# Fitting a minibinder to an acidic helix of gas vesicle protein G

A glutamate sits near the end of a helix in gas vesicle protein G from Streptomyces sp., with leucines on one side and a loop on the other. Our 67-residue minibinder meets this target there.

Target sequence: MGLLGELLLLPAAPLRGTAWVLRQVVAEAERQYYDPAAVQRELARLNELLEAGEIDEEEFDRREDELLDRLEKGPRQS

Starting binder: SEAREIVERLLETAAEEIERVGPEEALEVFAATSHRVREIAEEAGDEELYEEAMRFLREEVRRKLRQ

Predicted structure:
């Protein structure tokens, strides 16, 4: 396989790099959605709503479970 | 079983860390531990182990968050 054979392989290399970059962007978006810091901020907001009487305990429990489900069933973080 | 013993040690360590750290860090421990337990339970083919472990871990985290 001479130099011409190696030239025929060149188009594949840029495509592989593009796929790698796209996977990194998708992975970052998933990390942001499943981020424990974001979940904590949402829990703090829910607690404020509960204390203000804007939601009841049943709604708080439901939303809390949804947030914990997000962490439990999300992509691996470590 | 080996898988159950490993998970029990992970849960014990996670419970200690959840109690020691603040709420955000406790959620980080919850997420990391739940993912590790899932890996172990899936390799062992033991869905009951996963479900039991997650009931324990969720209770520990809820107790922490409601302190």
């Amino acid at each position: 396989m001479g130099l011409l054979g190696e030239l025929l392989l060149l188009p594949a290399a840029p495509l592989r790099g593009t796929a790698w970059v796209l996977r990194q962007v998708v992975a970052e978006a998933e990390r942001q959605y499943y981020d424990p810091a974001a979940v904590q901020r949402e829990l703090a907001r829910l607690n404020e709503l509960l204390e203000a009487g804007e939601i009841d305990e049943e709604e708080f429990d439901r939303r809390e479970d949804e947030l914990l489900d997000r962490l439990e069933k999300g992509p691996r973080q470590s | 079983s080996e898988a159950r013993e490993i998970v029990e040690r992970l849960l014990e360590t996670a419970a200690e860390e959840i109690e020691r750290v603040g709420p955000e860090e406790a959620l980080e421990v919850f997420a990391a531990t739940s993912h590790r337990v899932r890996e172990i339970a899936e390799e062992a083919g033991d869905e009951e182990l996963y479900e039991e472990a997650m009931r324990f871990l969720r209770e520990e985290v809820r107790r922490k968050l409601r302190q």

That glutamate, Glu72, ends an acidic stripe on the target that includes Asp61, Glu64, Asp65 and Asp69. Alongside runs a hydrophobic patch of Leu43, Leu68 and Leu71. The binder faces both with its second and third helices.

Every structure and outcome here reflects a computer prediction, not a lab measurement. Each variant changes the best binder so far, called the reference.

## 1. R38D

Problem: Does R38D push predicted affinity up or down?

Solution: Neither, it seems, so the reference stays. On helix 2, Arg38 hydrogen-bonds to the backbone of target Glu72, while the shorter aspartate finds no lasting partner. New contacts from binder His35 and Glu39 to the target's tail may offset the loss.

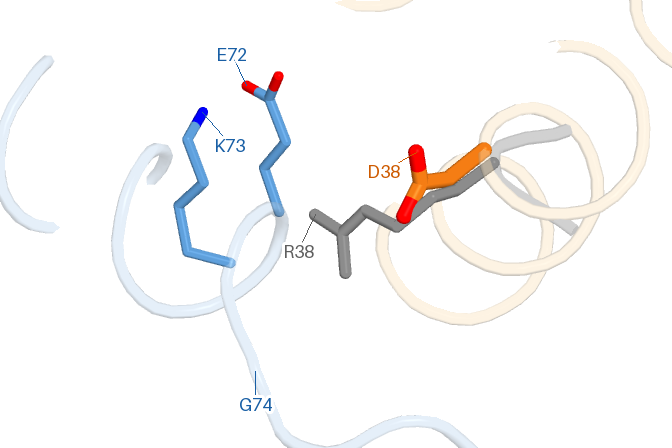
R38D near target Glu72, Lys73 and Gly74, with the old side chain gray, the new one orange and target residues blue. Only one of the repeated predictions is pictured each time, with dashes for its possible hydrogen bonds; only those that persist from model to model count as bonds in the text.

## 2. F30Y, S34A, H35Q

Problem: Where does the F30Y, S34A, H35Q variant land relative to the reference?

Solution: On par in the prediction, and it is not kept. Tyr30 preserves the ring's packing against target Leu68, Leu71 and Glu72, adding a hydrogen bond to Leu68's backbone. Ala34 still touches target Glu72, but Gln35 trades a bond to target Leu71's backbone for contact with Gln77. Gains and losses may cancel.

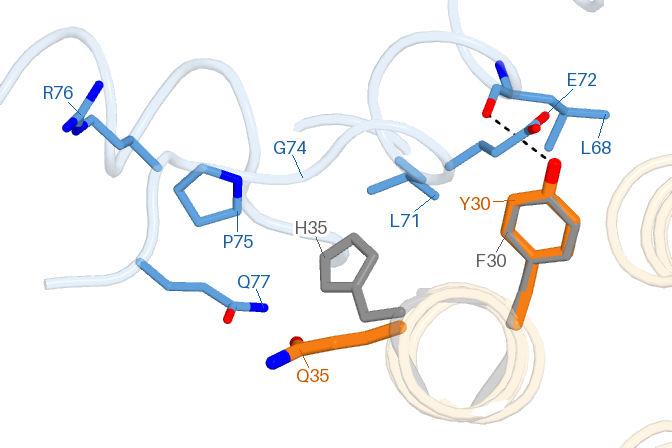
F30Y and H35Q with target Leu68, Leu71, Glu72 and Gly74 through Gln77.

## 3. Y50R, R58Y

Problem: How should the Y50R, R58Y variant rank against the reference?

Solution: Below it in predicted binding, so both changes go. In the reference's helix 3, Tyr50 hydrogen-bonds to target Glu72, and Arg58 forms salt bridges with target Asp65, Asp69 and Glu72. The variant cannot be placed reliably, but the swap plausibly moves positive charge away from where those acids can share it.

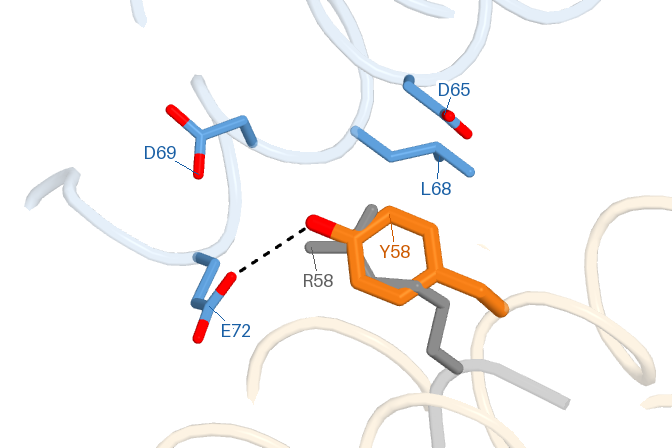
R58Y with target Asp65, Leu68, Asp69 and Glu72.

## 4. P23V, E39D

Problem: Do P23V and E39D raise or lower predicted affinity?

Solution: They raise it, giving a new reference. At the start of helix 2, Val23 rests against target Gln40, which proline only grazed. Further along, Asp39 turns a marginal contact with target Arg76 into a salt bridge. Either change could account for the gain.

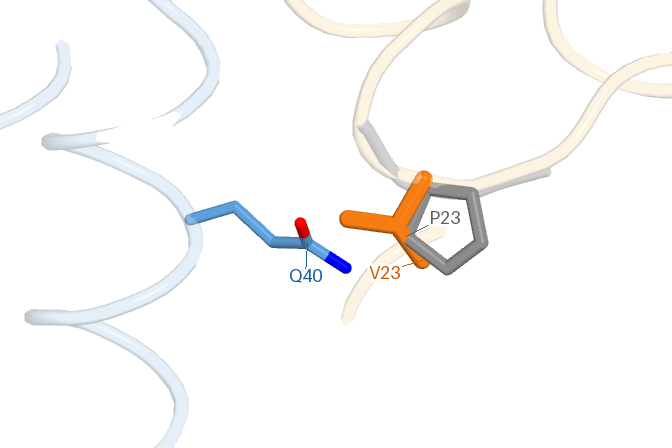
P23V beside target Gln40.

## 5. F30Y, L65Y

Problem: Where do F30Y and L65Y leave the binder?

Solution: Level with the reference in the model, and neither is kept. Both tyrosines retain the old packing, while Tyr30 hydrogen-bonds to target Glu72 and Tyr65 to target Glu64. Binder Tyr50 loses its own bond to Glu72, so the hydroxyls may mostly redistribute interactions.

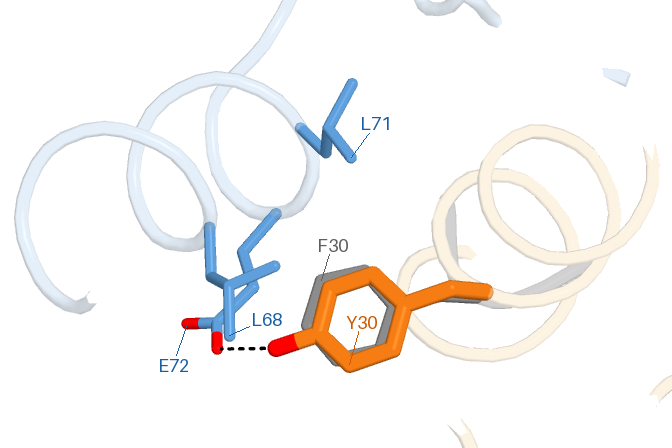
F30Y against target Leu68, Leu71 and Glu72.

## 6. E42W, V61P

Problem: How does the E42W, V61P variant rank?

Solution: Far below the reference in predicted binding, and it is dropped. Before the change, Glu42 pairs with target Arg76 and Val61 touches target Leu68. Afterward, no dependable arrangement emerges. Proline lacks a backbone amide hydrogen and may disrupt helix 3, though the tryptophan could share the blame.

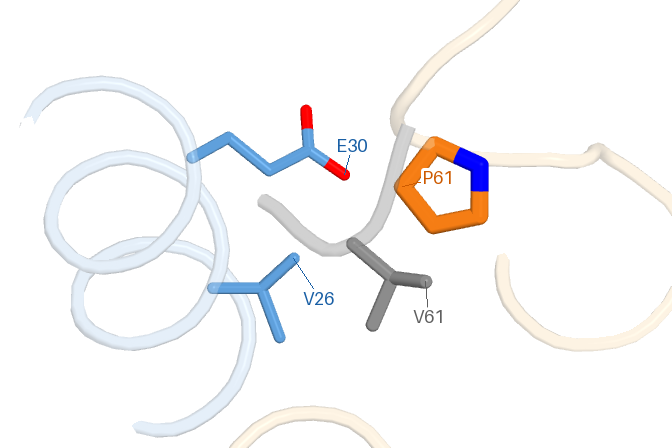
V61P with target Val26 and Glu30, the old binder overlaid on the new pose.

## 7. A32E

Problem: Which way does A32E move predicted affinity?

Solution: Slightly up, and the change is kept. Neither alanine nor glutamate at this helix 2 position holds a steady contact with the target, so the contacts do not explain the gain.

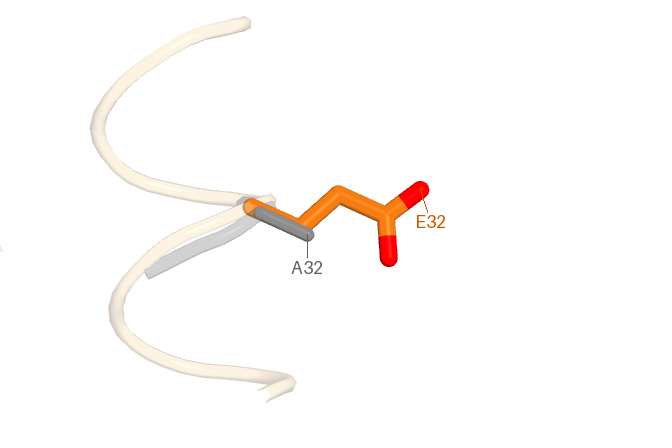
A32E, with no target residue close enough to draw.

## 8. S1G, F30A, H35R

Problem: Where does the S1G, F30A, H35R variant land?

Solution: Far below the reference in the prediction, so it is discarded. In the reference, Ser1 has no lasting target contact, Phe30 covers target Leu68, Leu71 and Glu72, and His35 lies against target Arg76. The variant's placement is uncertain. Alanine may uncover the leucines and Arg35 may repel Arg76, but these effects cannot be separated.

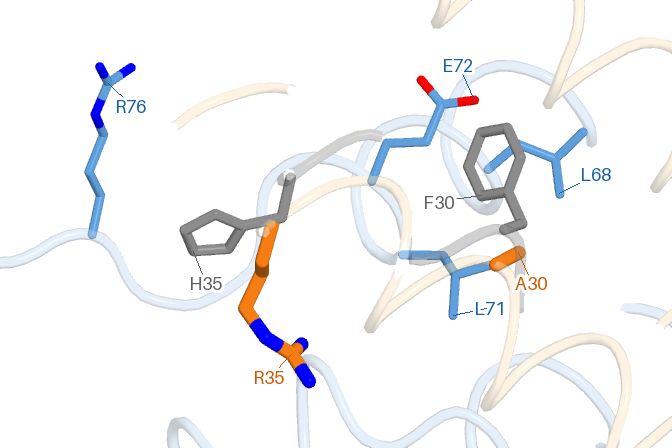
F30A and H35R with target Leu68, Leu71, Glu72 and Arg76.

## 9. E8A, E24L, V61I

Problem: How should the E8A, E24L, V61I variant be ranked?

Solution: Above the reference in predicted binding, and all three changes carry forward. Leu24 reaches target Pro36 as well as Ala37, which glutamate already touched. Ile61 brings a larger hydrophobic group to target Leu68, while position 8 on helix 1 stays out of contact. Fuller nonpolar packing is a plausible explanation.

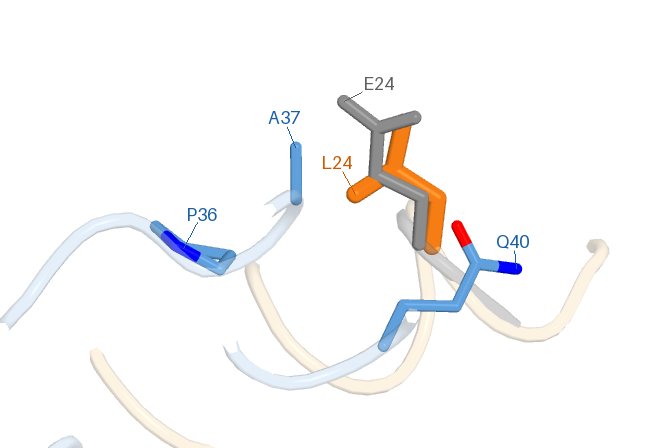
E24L beside target Pro36, Ala37 and Gln40.

## 10. F30Y, R66H

Problem: Do F30Y and R66H push predicted affinity up or down?

Solution: Neither way, apparently, and the reference stands. Tyr30 packs as phenylalanine does. At the end of helix 3, His66 replaces salt bridges to target Asp61 and Glu64 with a hydrogen bond and packing at Glu64. Binder Arg62 picks up Asp61, perhaps compensating.

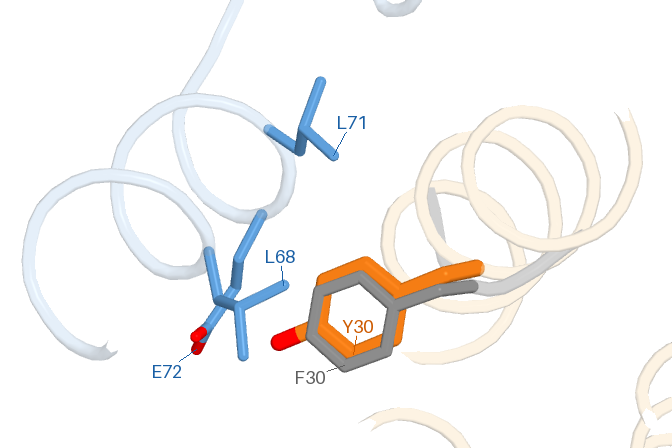
F30Y with target Leu68, Leu71 and Glu72.

## 11. E42F, R62K

Problem: Where does the E42F, R62K variant fall?

Solution: About even with the reference in the model, so it is set aside. Position 42 has no stable target partner before or after. Lys62 keeps the salt bridge to target Asp65, loses the one to Glu64 and leans on Leu68. Retaining the positive charge may be enough here.

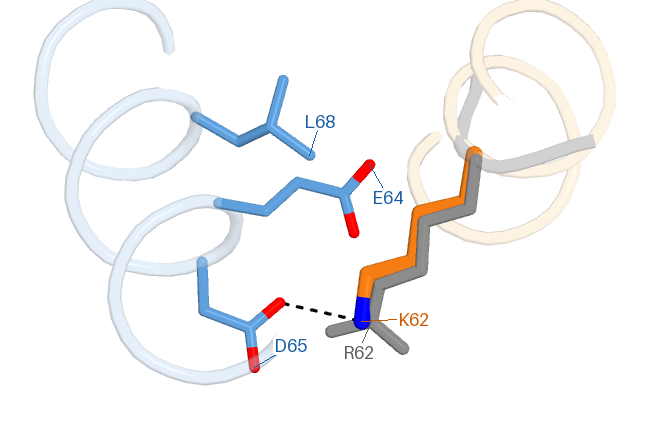
R62K with target Glu64, Asp65 and Leu68.

## 12. S34K, D39Y

Problem: How does the S34K, D39Y variant compare with the reference?

Solution: Its predicted binding is far worse, and it is dropped. Where small Ser34 sat against target Glu72, lysine also reaches Asp69 and the nearby backbone. Tyr39 leaves target Arg76 for Leu3 and Glu6, while binder His35 loses its backbone bonds to target Leu71 and Glu72. The bulkier pair seems to shift the fit, making new contacts at the expense of established ones.

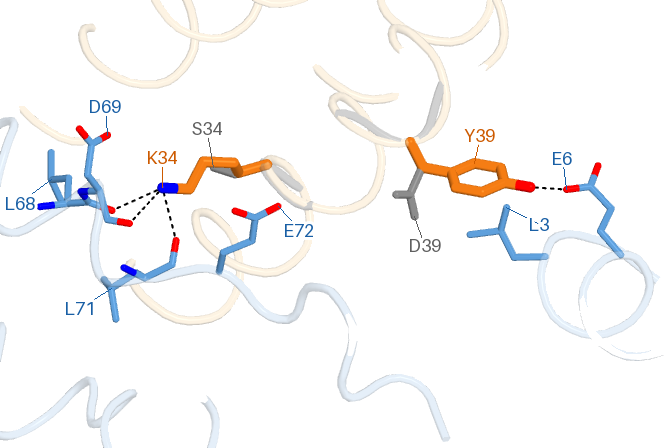
S34K and D39Y with target Leu3, Glu6, Leu68, Asp69, Leu71 and Glu72, the old binder overlaid on the new pose.

## 13. D39W

Problem: Does D39W strengthen or weaken predicted binding?

Solution: Neither, it seems, so Asp39 stays. Tryptophan gives up the salt bridge to target Arg76 and finds no steady contact. Binder Glu32 pairs with Arg76 instead, suggesting that either acid can serve.

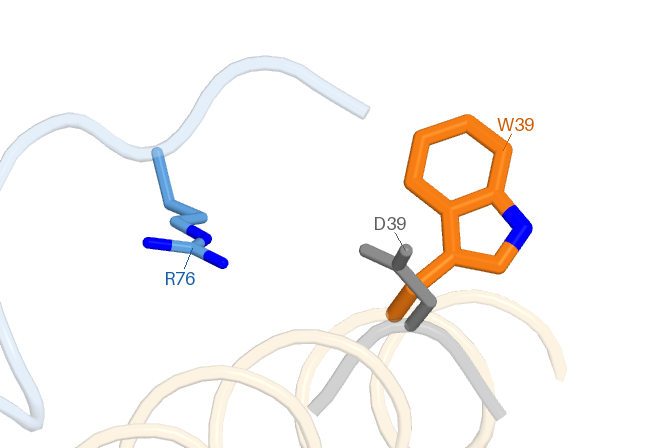
D39W near target Arg76.

## 14. M54R, R58H, R62N

Problem: Where do M54R, R58H and R62N put the binder?

Solution: Far below the reference in the prediction, and none is kept. Arg54 adds salt bridges to target Asp69 and Glu72, where methionine only touched Glu72. However, His58 and Asn62 replace their arginines' salt bridges with hydrogen bonds or simple packing. Charge at position 54 apparently cannot replace charge spread along the acidic stripe, though losing methionine may also hurt.

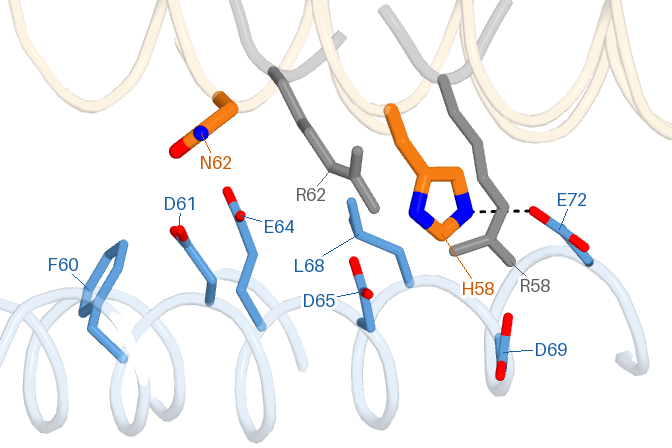
R58H and R62N with target residues including Glu64, Asp65, Leu68, Asp69 and Glu72.

## 15. I40V, E59A

Problem: How should the I40V, E59A variant rank?

Solution: Slightly higher in predicted binding, making it the new reference. Neither position 40 on helix 2 nor position 59 on helix 3 steadily touches the target, before or after. The contacts leave this small gain unexplained.

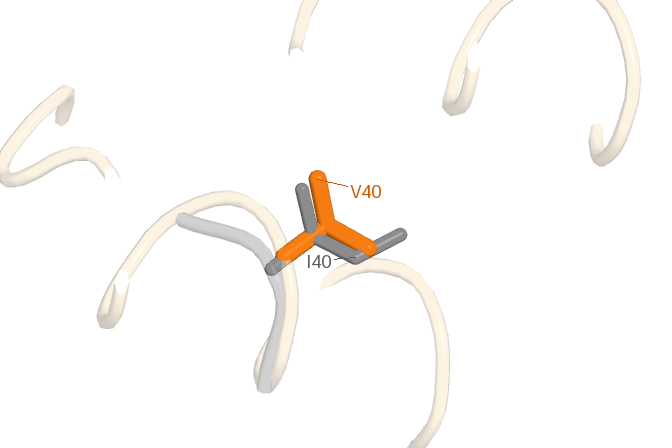
I40V, with no target residue near enough to show.

## 16. V23P, H35Q

Problem: Do V23P and H35Q send predicted affinity up or down?

Solution: Down, so the reference holds. Pro23 merely brushes target Gln40, where valine packed. Gln35 keeps histidine's backbone bond to target Glu72 but loses those to Leu71 and Gly74, and binder Asp39 parts from target Arg76. Since H35Q is tolerated in variant 2, the proline may matter, but neither change is tested alone.

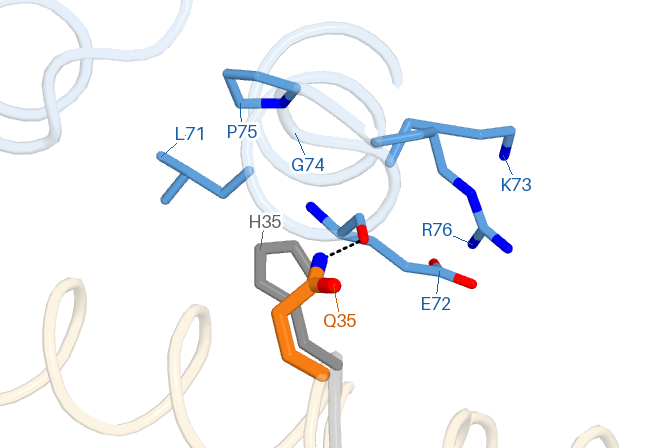
H35Q beside target Leu71 through Arg76.

## 17. M54H, R66N

Problem: Where does the M54H, R66N variant land?

Solution: Far below the reference in the model, and it is not kept. His54 stays against target Glu72 and adds a hydrogen bond. Asn66 loses the salt bridges to target Asp61 and Glu64, scarcely reaching the latter. Unlike His66 in variant 10, it gets no new help from binder Arg62, which may explain the drop, although M54H could contribute.

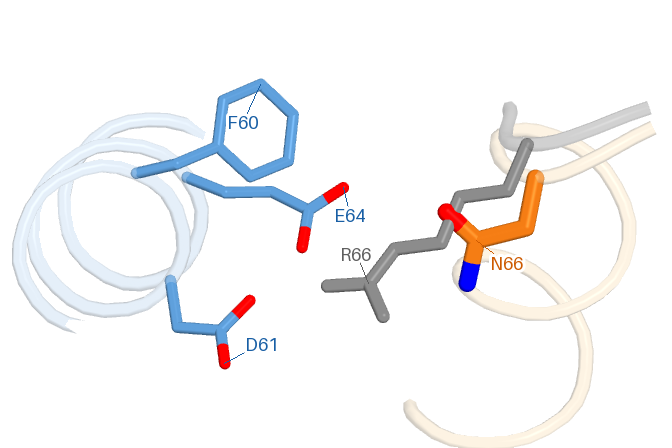
R66N with target Phe60, Asp61 and Glu64.

## What this target wants

The best design is variant 15, carrying E8A, P23V, E24L, A32E, E39D, I40V, E59A and V61I. It is predicted to bind far better than the starting design, with moderate confidence in the modelled interface.

Final binder: SEAREIVARLLETAAEEIERVGVLEALEVFAETSHRVRDVAEEAGDEELYEEAMRFLRAEIRRKLRQ

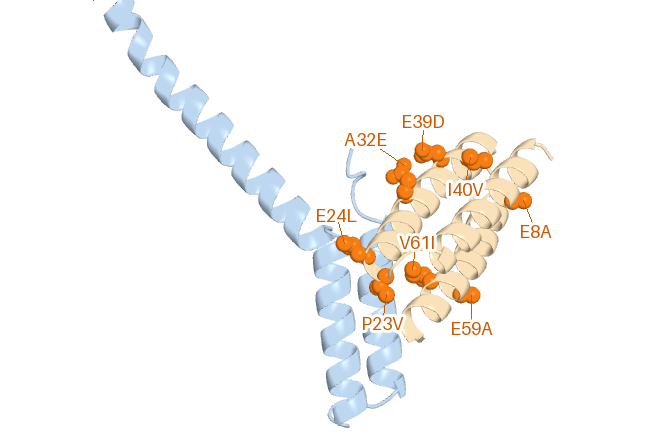
The final complex, with the target pale blue, the binder pale orange and side chains that differ from the start as orange spheres.

The predictions favor hydrophobic cover for the target's leucines, supplied by binder Leu27, Phe30, Ile61 and Leu65, with tyrosine tolerated at 30 and 65. Binder Val23 and Leu24, each introduced in an improved variant, extend that packing along target Pro36, Ala37 and Gln40.

They also favor positive side chains at binder positions 58, 62 and 66, spread along the acidic stripe. Around target Glu72, the best binder retains small Ser34, hydrogen-bonding His35 and Tyr50, and nonpolar Met54, with an acid nearby for target Arg76.

The changes to avoid, all inferred from combinations, are removing the ring at 30, adding a long charged side chain at 34 or 35, putting proline in helix 3, and giving up that helix's salt bridges without a nearby replacement.